The target is a bacterial DUF5659 domain-containing protein, possibly just one domain of it.

Target sequence: MEKEQKNSFFHCYSFNLYHFLKSQGFNYIKKSKNKTNNLTYFTFEKSEELNKTINTWNELKEKSKMEEL

Starting nanobody, numbered straight along the chain: QVQLVESGGGVVQPGRSLRLSCAASGSISGINAMGWYRQAPGKQRELVASIDIDYGDTNYADSVKGRFTISRDNSKNTMYLQMNSLKPEDTAVYYCYALDLDDSPDYVVEGTLYWGQGTQVTVSS

Predicted structure:
């Protein structure tokens, strides 16, 4: 394993998205607060799998809103 | 530059305990989270435990909740993983990590993960 890796990270402020990600097998590496607005966030390491899962969530959320009309 | 050195691994019988240590040195002032991953032969690595440096919030894999405890001493240079009630499924190489994450409110931020060399934990009957 390399001693140092640069990566991108996702701050998840949505509690619903957090629970969806957890249900899909992802876990956060950090839970903290935004120092400016005091909002809680969960930090995930970005990956192709995480990005696809977030996209799926967004699509399901948009489809749900359309069906409510 | 951050260096991490794990210690405390070994071979134990099921039901026993081990305590892993991770000593951090170098430019550690920017570190805002630390934790442990593990990787068993033929499996993907998994997050075991994490701790936020500023707020102290902890996270655990579901498979270790109630059995493992992550902690840090007040000097902030050493992190520990107390592993109780060990099972054969816990057999893996355990890697400590440290995260230097940009302090940004944005949804996507950049950061650096630093890794230790790994320490073997073997639980066999």
């Amino acid at each position: 394993m390399e001693k140092e890796q640069k990566n991108s990270f996702f701050h998840c402020y949505s509690f619903n998205l957090y629970h969806f990600l957890k249900s899909q097998g992802f876990n956060y590496i950090k839970k903290s607060k935004n120092k400016t607005n005091n909002l809680t966030y969960f930090t995930f390491e970005k990956s192709e799998e995480l990005n696809k899962t977030i996209n799926t969530w967004n699509e399901l959320k948009e489809k749900s809103k359309m069906e409510e009309l | 530059q951050v260096q991490l050195v794990e210690s405390g691994g070994g071979v134990v019988q099921p039901g026993r305990s081990l305590r892993l240590s991770c000593a951090a040195s170098g430019s550690i002032s920017g570190i805002n989270a630390m934790g442990w991953y593990r990787q068993a032969p033929g499996k993907q690595r998994e997050l075991v435990a994490s701790i936020d440096i500023d707020y102290g919030d902890t996270n655990y894999a579901d498979s270790v909740k109630g059995r493992f405890t992550i902690s840090r001493d007040n000097s902030k240079n050493t992190m520990y993983l107390q592993m109780n009630s060990l099972k054969p499924e816990d057999t893996a190489v355990y890697y400590c990590y440290a995260l230097d994450l940009d302090d940004s409110p944005d949804y996507v931020v950049e950061g650096t993960l630093y890794w230790g060399q790994g320490t073997q934990v073997t639980v066999s009957s």

Every structure and binding outcome here comes from computer prediction, and none has been measured.

Would L101D+T112E+L113R be a gain or a loss for binding? In the binder's CDR3 loop, L101 rests on target F9 and H11, T112 touches target E4, and L113 covers target F9 while pairing backbones with Q5.

Result: A large predicted loss, with no reliable placement on the target. Three charges arrive together, so none can be singled out, and the starting design stays.

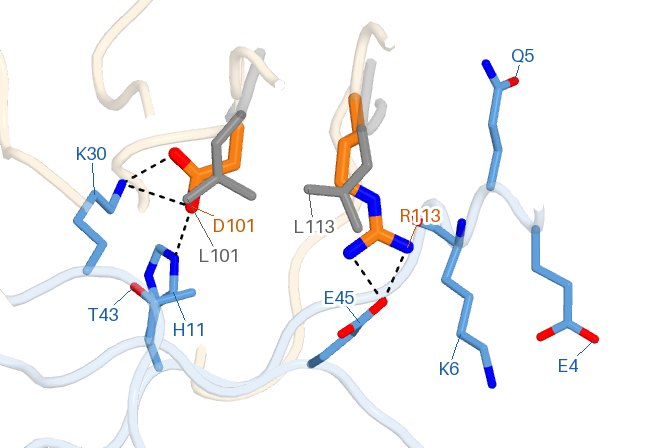
L113R and L101D near target Q5, H11, K30 and E45, with old side chains gray, new ones orange and target residues blue. These views use one predicted model apiece and draw its polar contacts as dashes; the text goes by what most predictions agree on, which may be fewer bonds.

Can you tell me what Y55F+D57E does to affinity? In CDR2, Y55 lies against target S32 and K33, and D57 against K31.

Result: Predicted affinity is about unchanged, and the swaps are not kept. F55 adds contact with target K35, and E57 forms a salt bridge to K31. Both swaps preserve the side chain's character, which may explain the tolerance.

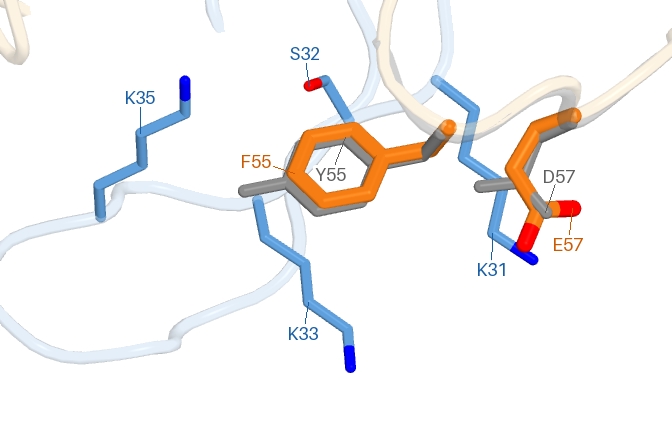
Y55F and D57E with target K31, S32, K33 and K35.

How would you describe the impact of N59Q+G111S? N59 in CDR2 hydrogen-bonds to target N27 and Y28, and G111 in CDR3 pairs backbones with target N7.

Result: Strongly negative in the prediction, which finds no convincing complex. A longer amide may overshoot its partners, or the glycine's place may have no room for a side chain.

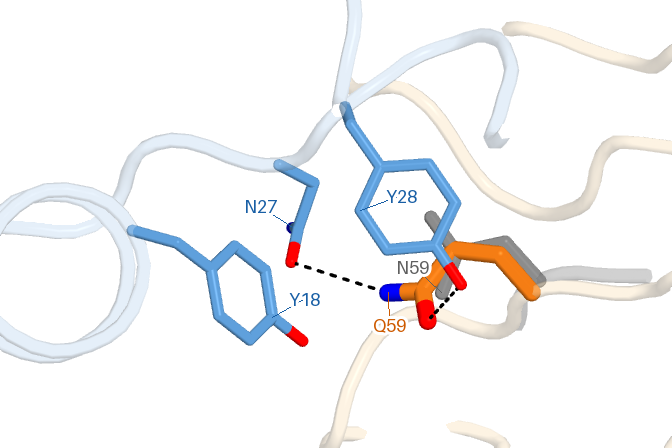
N59Q with target Y18, N27 and Y28.

Would S50L+L113H+Y114K bind any differently from the best design so far? S50 in CDR2 hydrogen-bonds to the backbone of target I29, L113 meets target Q5 and F9, and Y114 leans on E4.

Result: Yes, more weakly, as modelled. L50 touches target I29 and K30, and H113 hydrogen-bonds to E45. But the backbone bonds to I29 and Q5 disappear and K114 finds no steady partner, which probably outweighs the additions.

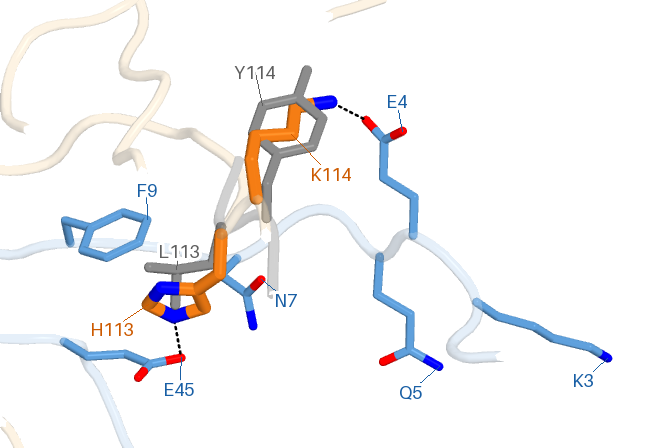
L113H and Y114K with target E4, Q5, F9 and E45.

Is L99F+V108E+G111K a gain or a loss? In CDR3, L99 sits on target F9 and I29, V108 touches target K46, and G111 pairs with N7.

Result: A large computed loss, with no dependable pose. Offering an acid to target K46 does not save this mutant, perhaps because the other swaps crowd the interface.

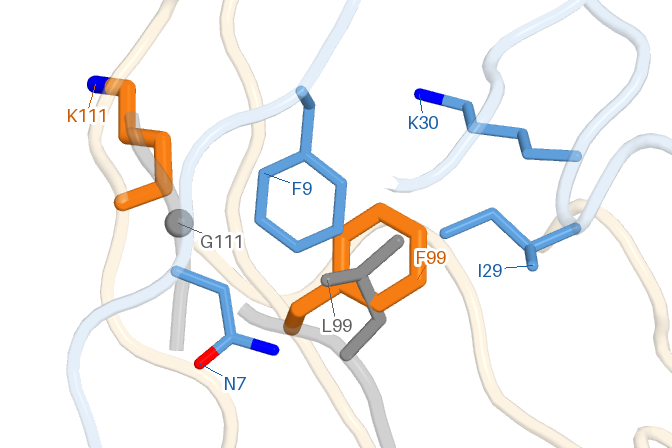
G111K and L99F with target N7, F9, I29 and K30.

What does Y107A+T112N do to affinity? Y107 in CDR3 lies on target F10 and Y13 and pairs backbones with H11, while T112 touches E4.

Result: It lowers predicted affinity, and the binder's position becomes uncertain. The mutant removes a ring without adding packing elsewhere, a possible cost, though T112N could equally be responsible.

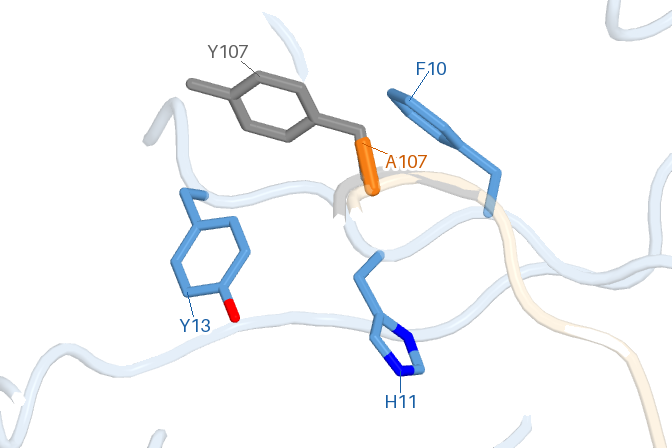
Y107A with target F10, H11 and Y13.

What impact would you expect from D57P+N59R+S104K? D57 touches target K31, N59 bonds to N27 and Y28, and S104 in CDR3 only grazes target H11.

Result: Very negative, most likely, as no trustworthy complex emerges. Removing an acid and adding two positive charges probably suits this lysine-rich target poorly, and proline may distort CDR2.

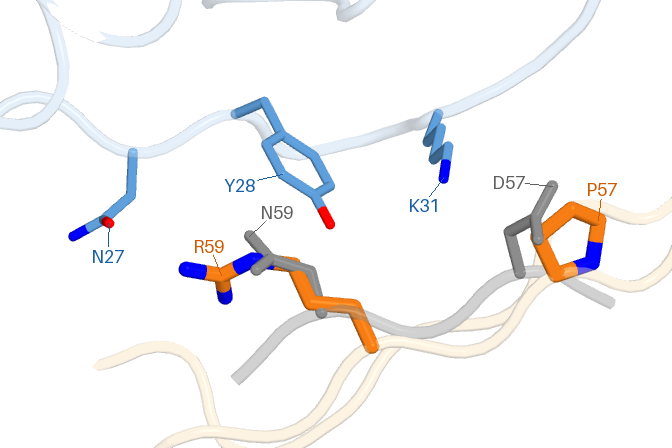
N59R and D57P with target N27, Y28 and K31.

Would S50Y+V109F change how the binder holds on? S50 sits against target I29, and V109 in CDR3 pairs backbones with target F9 while touching F9 and H11.

Result: Yes, the predicted hold is far weaker, with no settled pose. Either ring may be too bulky for a place so near the target's backbone.

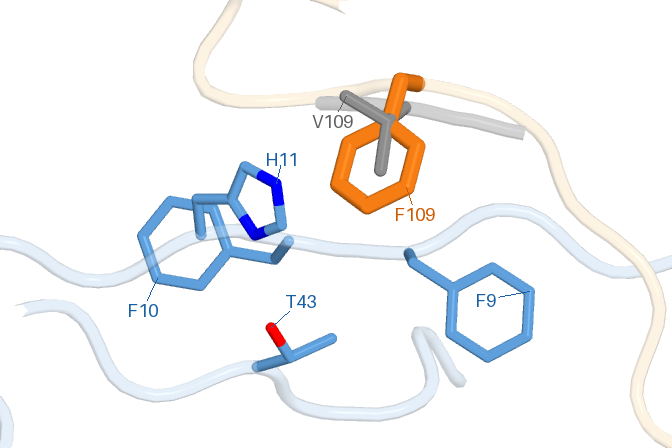
V109F with target F9, F10, H11 and T43.

Would S50D+V109L be a gain or a loss? It replaces the same serine on target I29 and the same valine on F9 and H11.

Result: A large predicted loss, again without a credible complex. Aspartate may sit badly against the nonpolar target I29, and leucine favors a strand less than valine does.

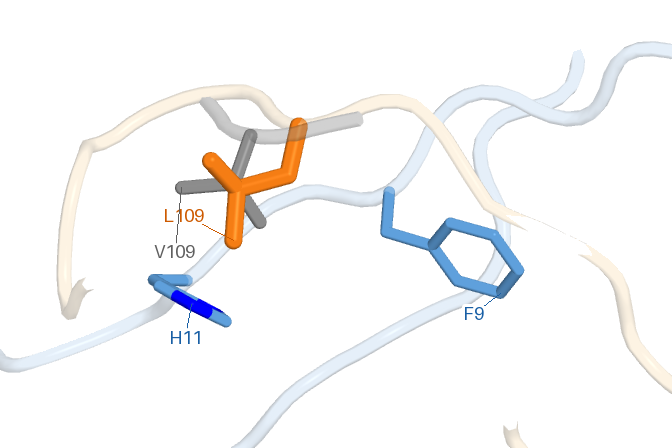
V109L with target F9 and H11.

Can you say what D52Y+Y107R does to affinity? D52 in CDR2 forms a salt bridge to target K30 and a hydrogen bond to S32, while Y107 meets F10, H11 and Y13.

Result: It lowers modelled affinity. Y52 merely rests on target K30, and R107 keeps only the backbone bond to H11. Binder D54 also loses its salt bridge to target K35, so poorer charge pairing is a plausible cause.

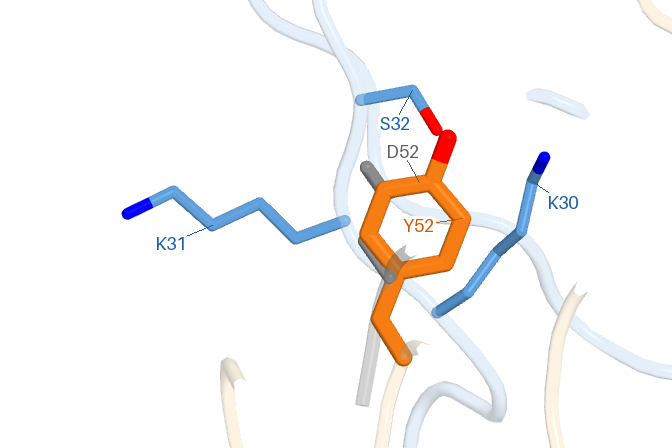
D52Y with target K30, K31 and S32.

How would you describe the impact of L101D+S104D+D106S? L101 rests on target F9 and H11, while S104 and D106, also in CDR3, just brush H11.

Result: Positive, most likely, and this becomes the best design so far. D101 hydrogen-bonds to target H11 and forms a salt bridge to K30, which binder D52 gives up. D104 makes a backbone hydrogen bond to H11, and S106 stays marginal. An acid seems well placed between H11 and K30, though the swaps share the credit. L101D was also in the first mutant, so its companions there look the likelier trouble.

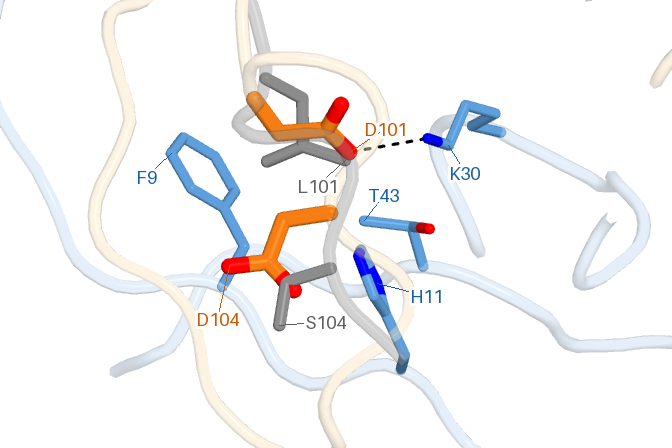
L101D and S104D with target F9, H11, K30 and T43.

Would D54E+L113F bind any differently from this new best design? D54 in CDR2 has a salt bridge to target K35, and L113 pairs with Q5 and touches F9 and E45.

Result: Yes, far more weakly in the prediction. E54 keeps the bridge and F113 adds target I29, while binder D103 loses its bridge to K35 and L99 leaves K30. These modest shifts do not fully explain the drop.

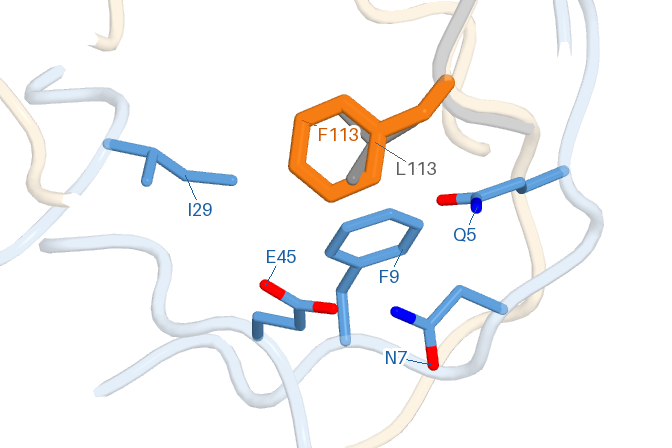
L113F with target Q5, F9, I29 and E45.

Is D57T+V108P+T112I a gain or a loss? The old residues touch target K31, K46 and E4, respectively.

Result: A large computed loss, leaving the binding mode unresolved. Proline may bend the stretch of CDR3 that pairs with the target's strand, although the other swaps could contribute.

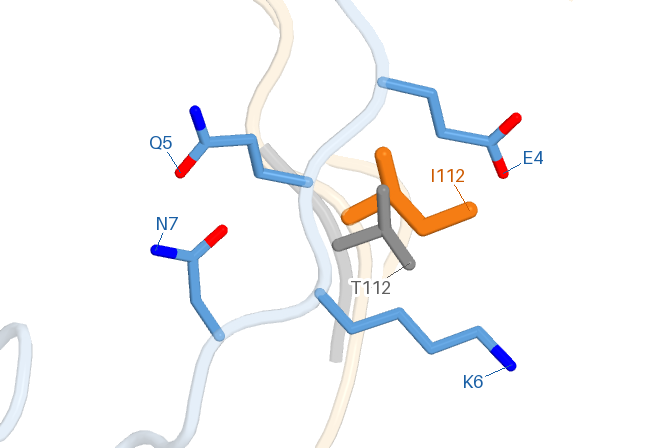
T112I with target E4, Q5, K6 and N7.

What does N32D+L99F+T112E do to affinity? N32 in CDR1 skims target K30, L99 sits on F9, I29 and K30, and T112 touches E4.

Result: It sharply lowers predicted affinity. D32 still hardly reaches target K30, F99 adds T43, and E112 puts a negative charge beside target E4. Repulsion there is plausible, and the larger F99 may account for several CDR2 contacts slipping away.

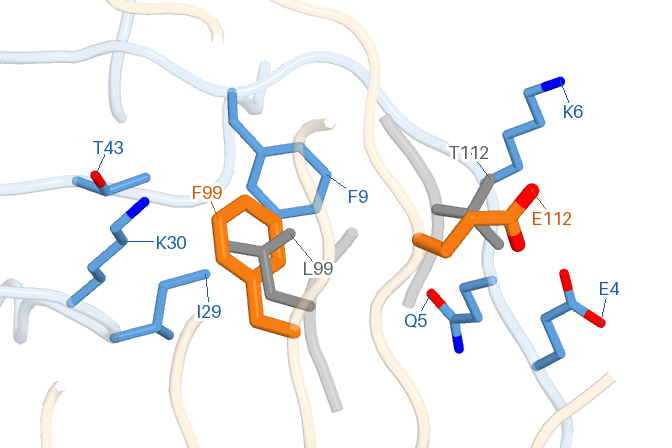
L99F and T112E with target E4, F9, I29, K30 and T43.

How would you rate the impact of N59S+Y114R? N59 hydrogen-bonds to target N27 and the backbone of Y28, and Y114 leans on E4.

Result: Strongly negative, as modelled. R114 gains a salt bridge to target E4, but S59 loses both hydrogen bonds, and binder L113 and W115 lose contacts with target F9 and Q5. An exposed salt bridge probably cannot repay all that.

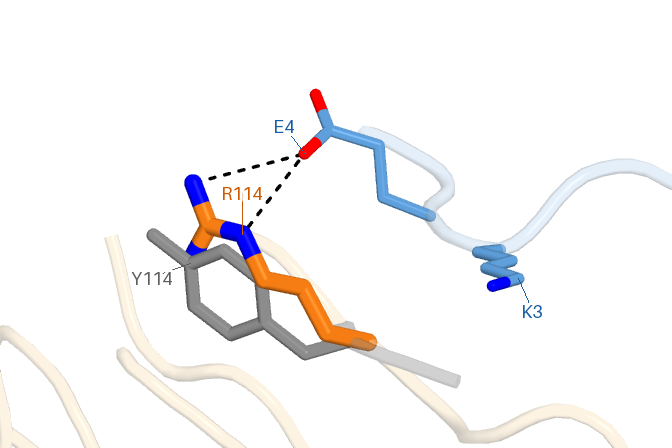
Y114R with target K3 and E4.

Would D54Y+Y55P+G111L bind any differently? D54 pairs its charge with target K35, Y55 lies along S32, K33 and K35, and G111 bonds to the backbone of N7.

Result: Yes, far more weakly by prediction, with no clear docking position. Every mutant replacing G111 has fared this way, hinting at a tight fit, though this one also removes an acid and stiffens CDR2.

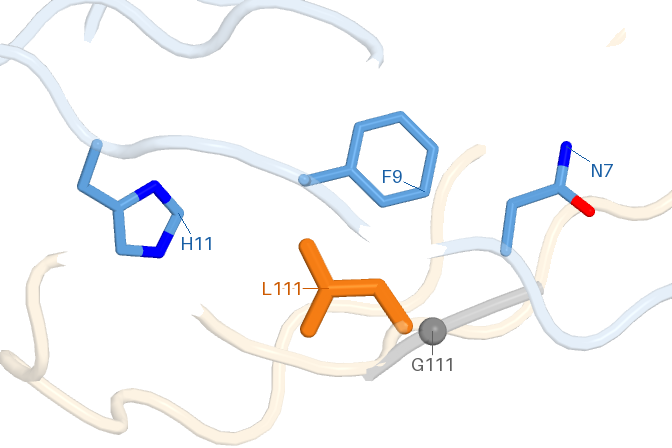
G111L with target N7, F9 and H11.

Would Y107G+V108W be a gain or a loss? Y107 pairs backbones with target H11 and rests on Y13, while V108 touches only K46.

Result: A large predicted gain, making this the best design so far. G107 keeps the backbone bond, and W108 spreads across target S8, F9, F10, K46, L50 and I54. Binder D103 also gains a salt bridge to target K30. Tryptophan probably buries a nonpolar patch that valine left open, and glycine may give it room, but neither swap appears alone.

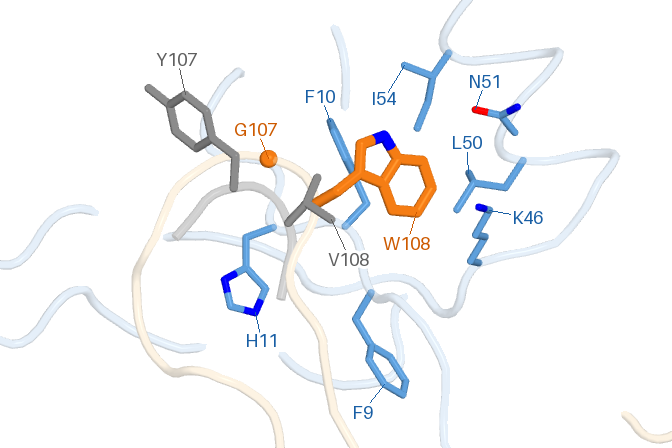
V108W and Y107G with target F10, H11, K46, L50 and I54.

Can you tell me what M34T+T112Y+L113F does to affinity? M34 in CDR1 has no steady target contact, T112 touches target E4, and L113 pairs with Q5 and touches F9 and E45.

Result: It greatly lowers predicted affinity. Y112 hydrogen-bonds to target E4 and covers Q5 and K6, and F113 adds I29, but its backbone bond moves from Q5 to N7. Binder W108 and E110 lose contacts with target S8, suggesting that the rings disturb the strand pairing. T34 makes no steady contact but could affect the nanobody's core.

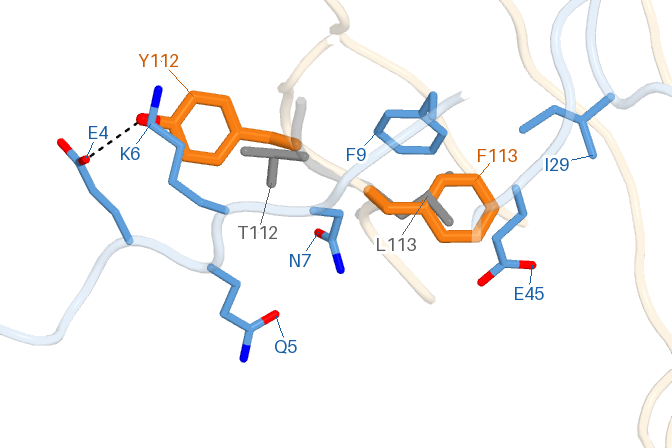
L113F and T112Y with target E4, Q5, N7, F9 and I29.

The best design overall carries L101D+S104D+D106S+Y107G+V108W and is predicted to bind far better than the start, with a confidently modelled interface.

Its sequence: QVQLVESGGGVVQPGRSLRLSCAASGSISGINAMGWYRQAPGKQRELVASIDIDYGDTNYADSVKGRFTISRDNSKNTMYLQMNSLKPEDTAVYYCYALDDDDDPSGWVEGTLYWGQGTQVTVSS

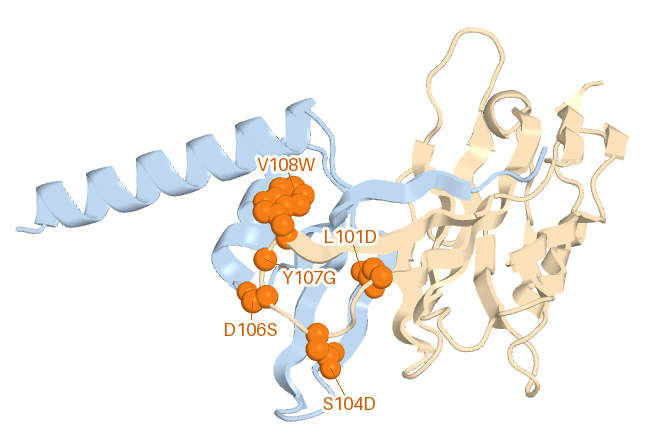
The final complex, with the target pale blue, the binder pale orange and the changed side chains as orange spheres.

What does this target want from a binder? The predictions favor an extended strand, with binder G107, V109, G111, L113 and W115 pairing backbones with target H11, F9, N7, Q5 and K3. They favor a large aromatic at binder 108, alongside glycine at 107, to cover target F10, L50 and I54, and leucines at 99 and 113 against target F9.

Around target K30 and K35 they favor acids, supplied by binder D54, D101 and D103. Short polar side chains suit the hydrogen bonds nearby, from binder D52 to target S32, N59 to N27 and Y28, and D104 to Y41.

They discourage added bulk at binder 50, 99, 109 and 111 to 113, an acid facing target E4, replacing N59, and new prolines along the interface. These warnings all come from combined swaps, so each is tentative. Extra contacts alone earn little in these predictions, especially when existing backbone bonds are disturbed.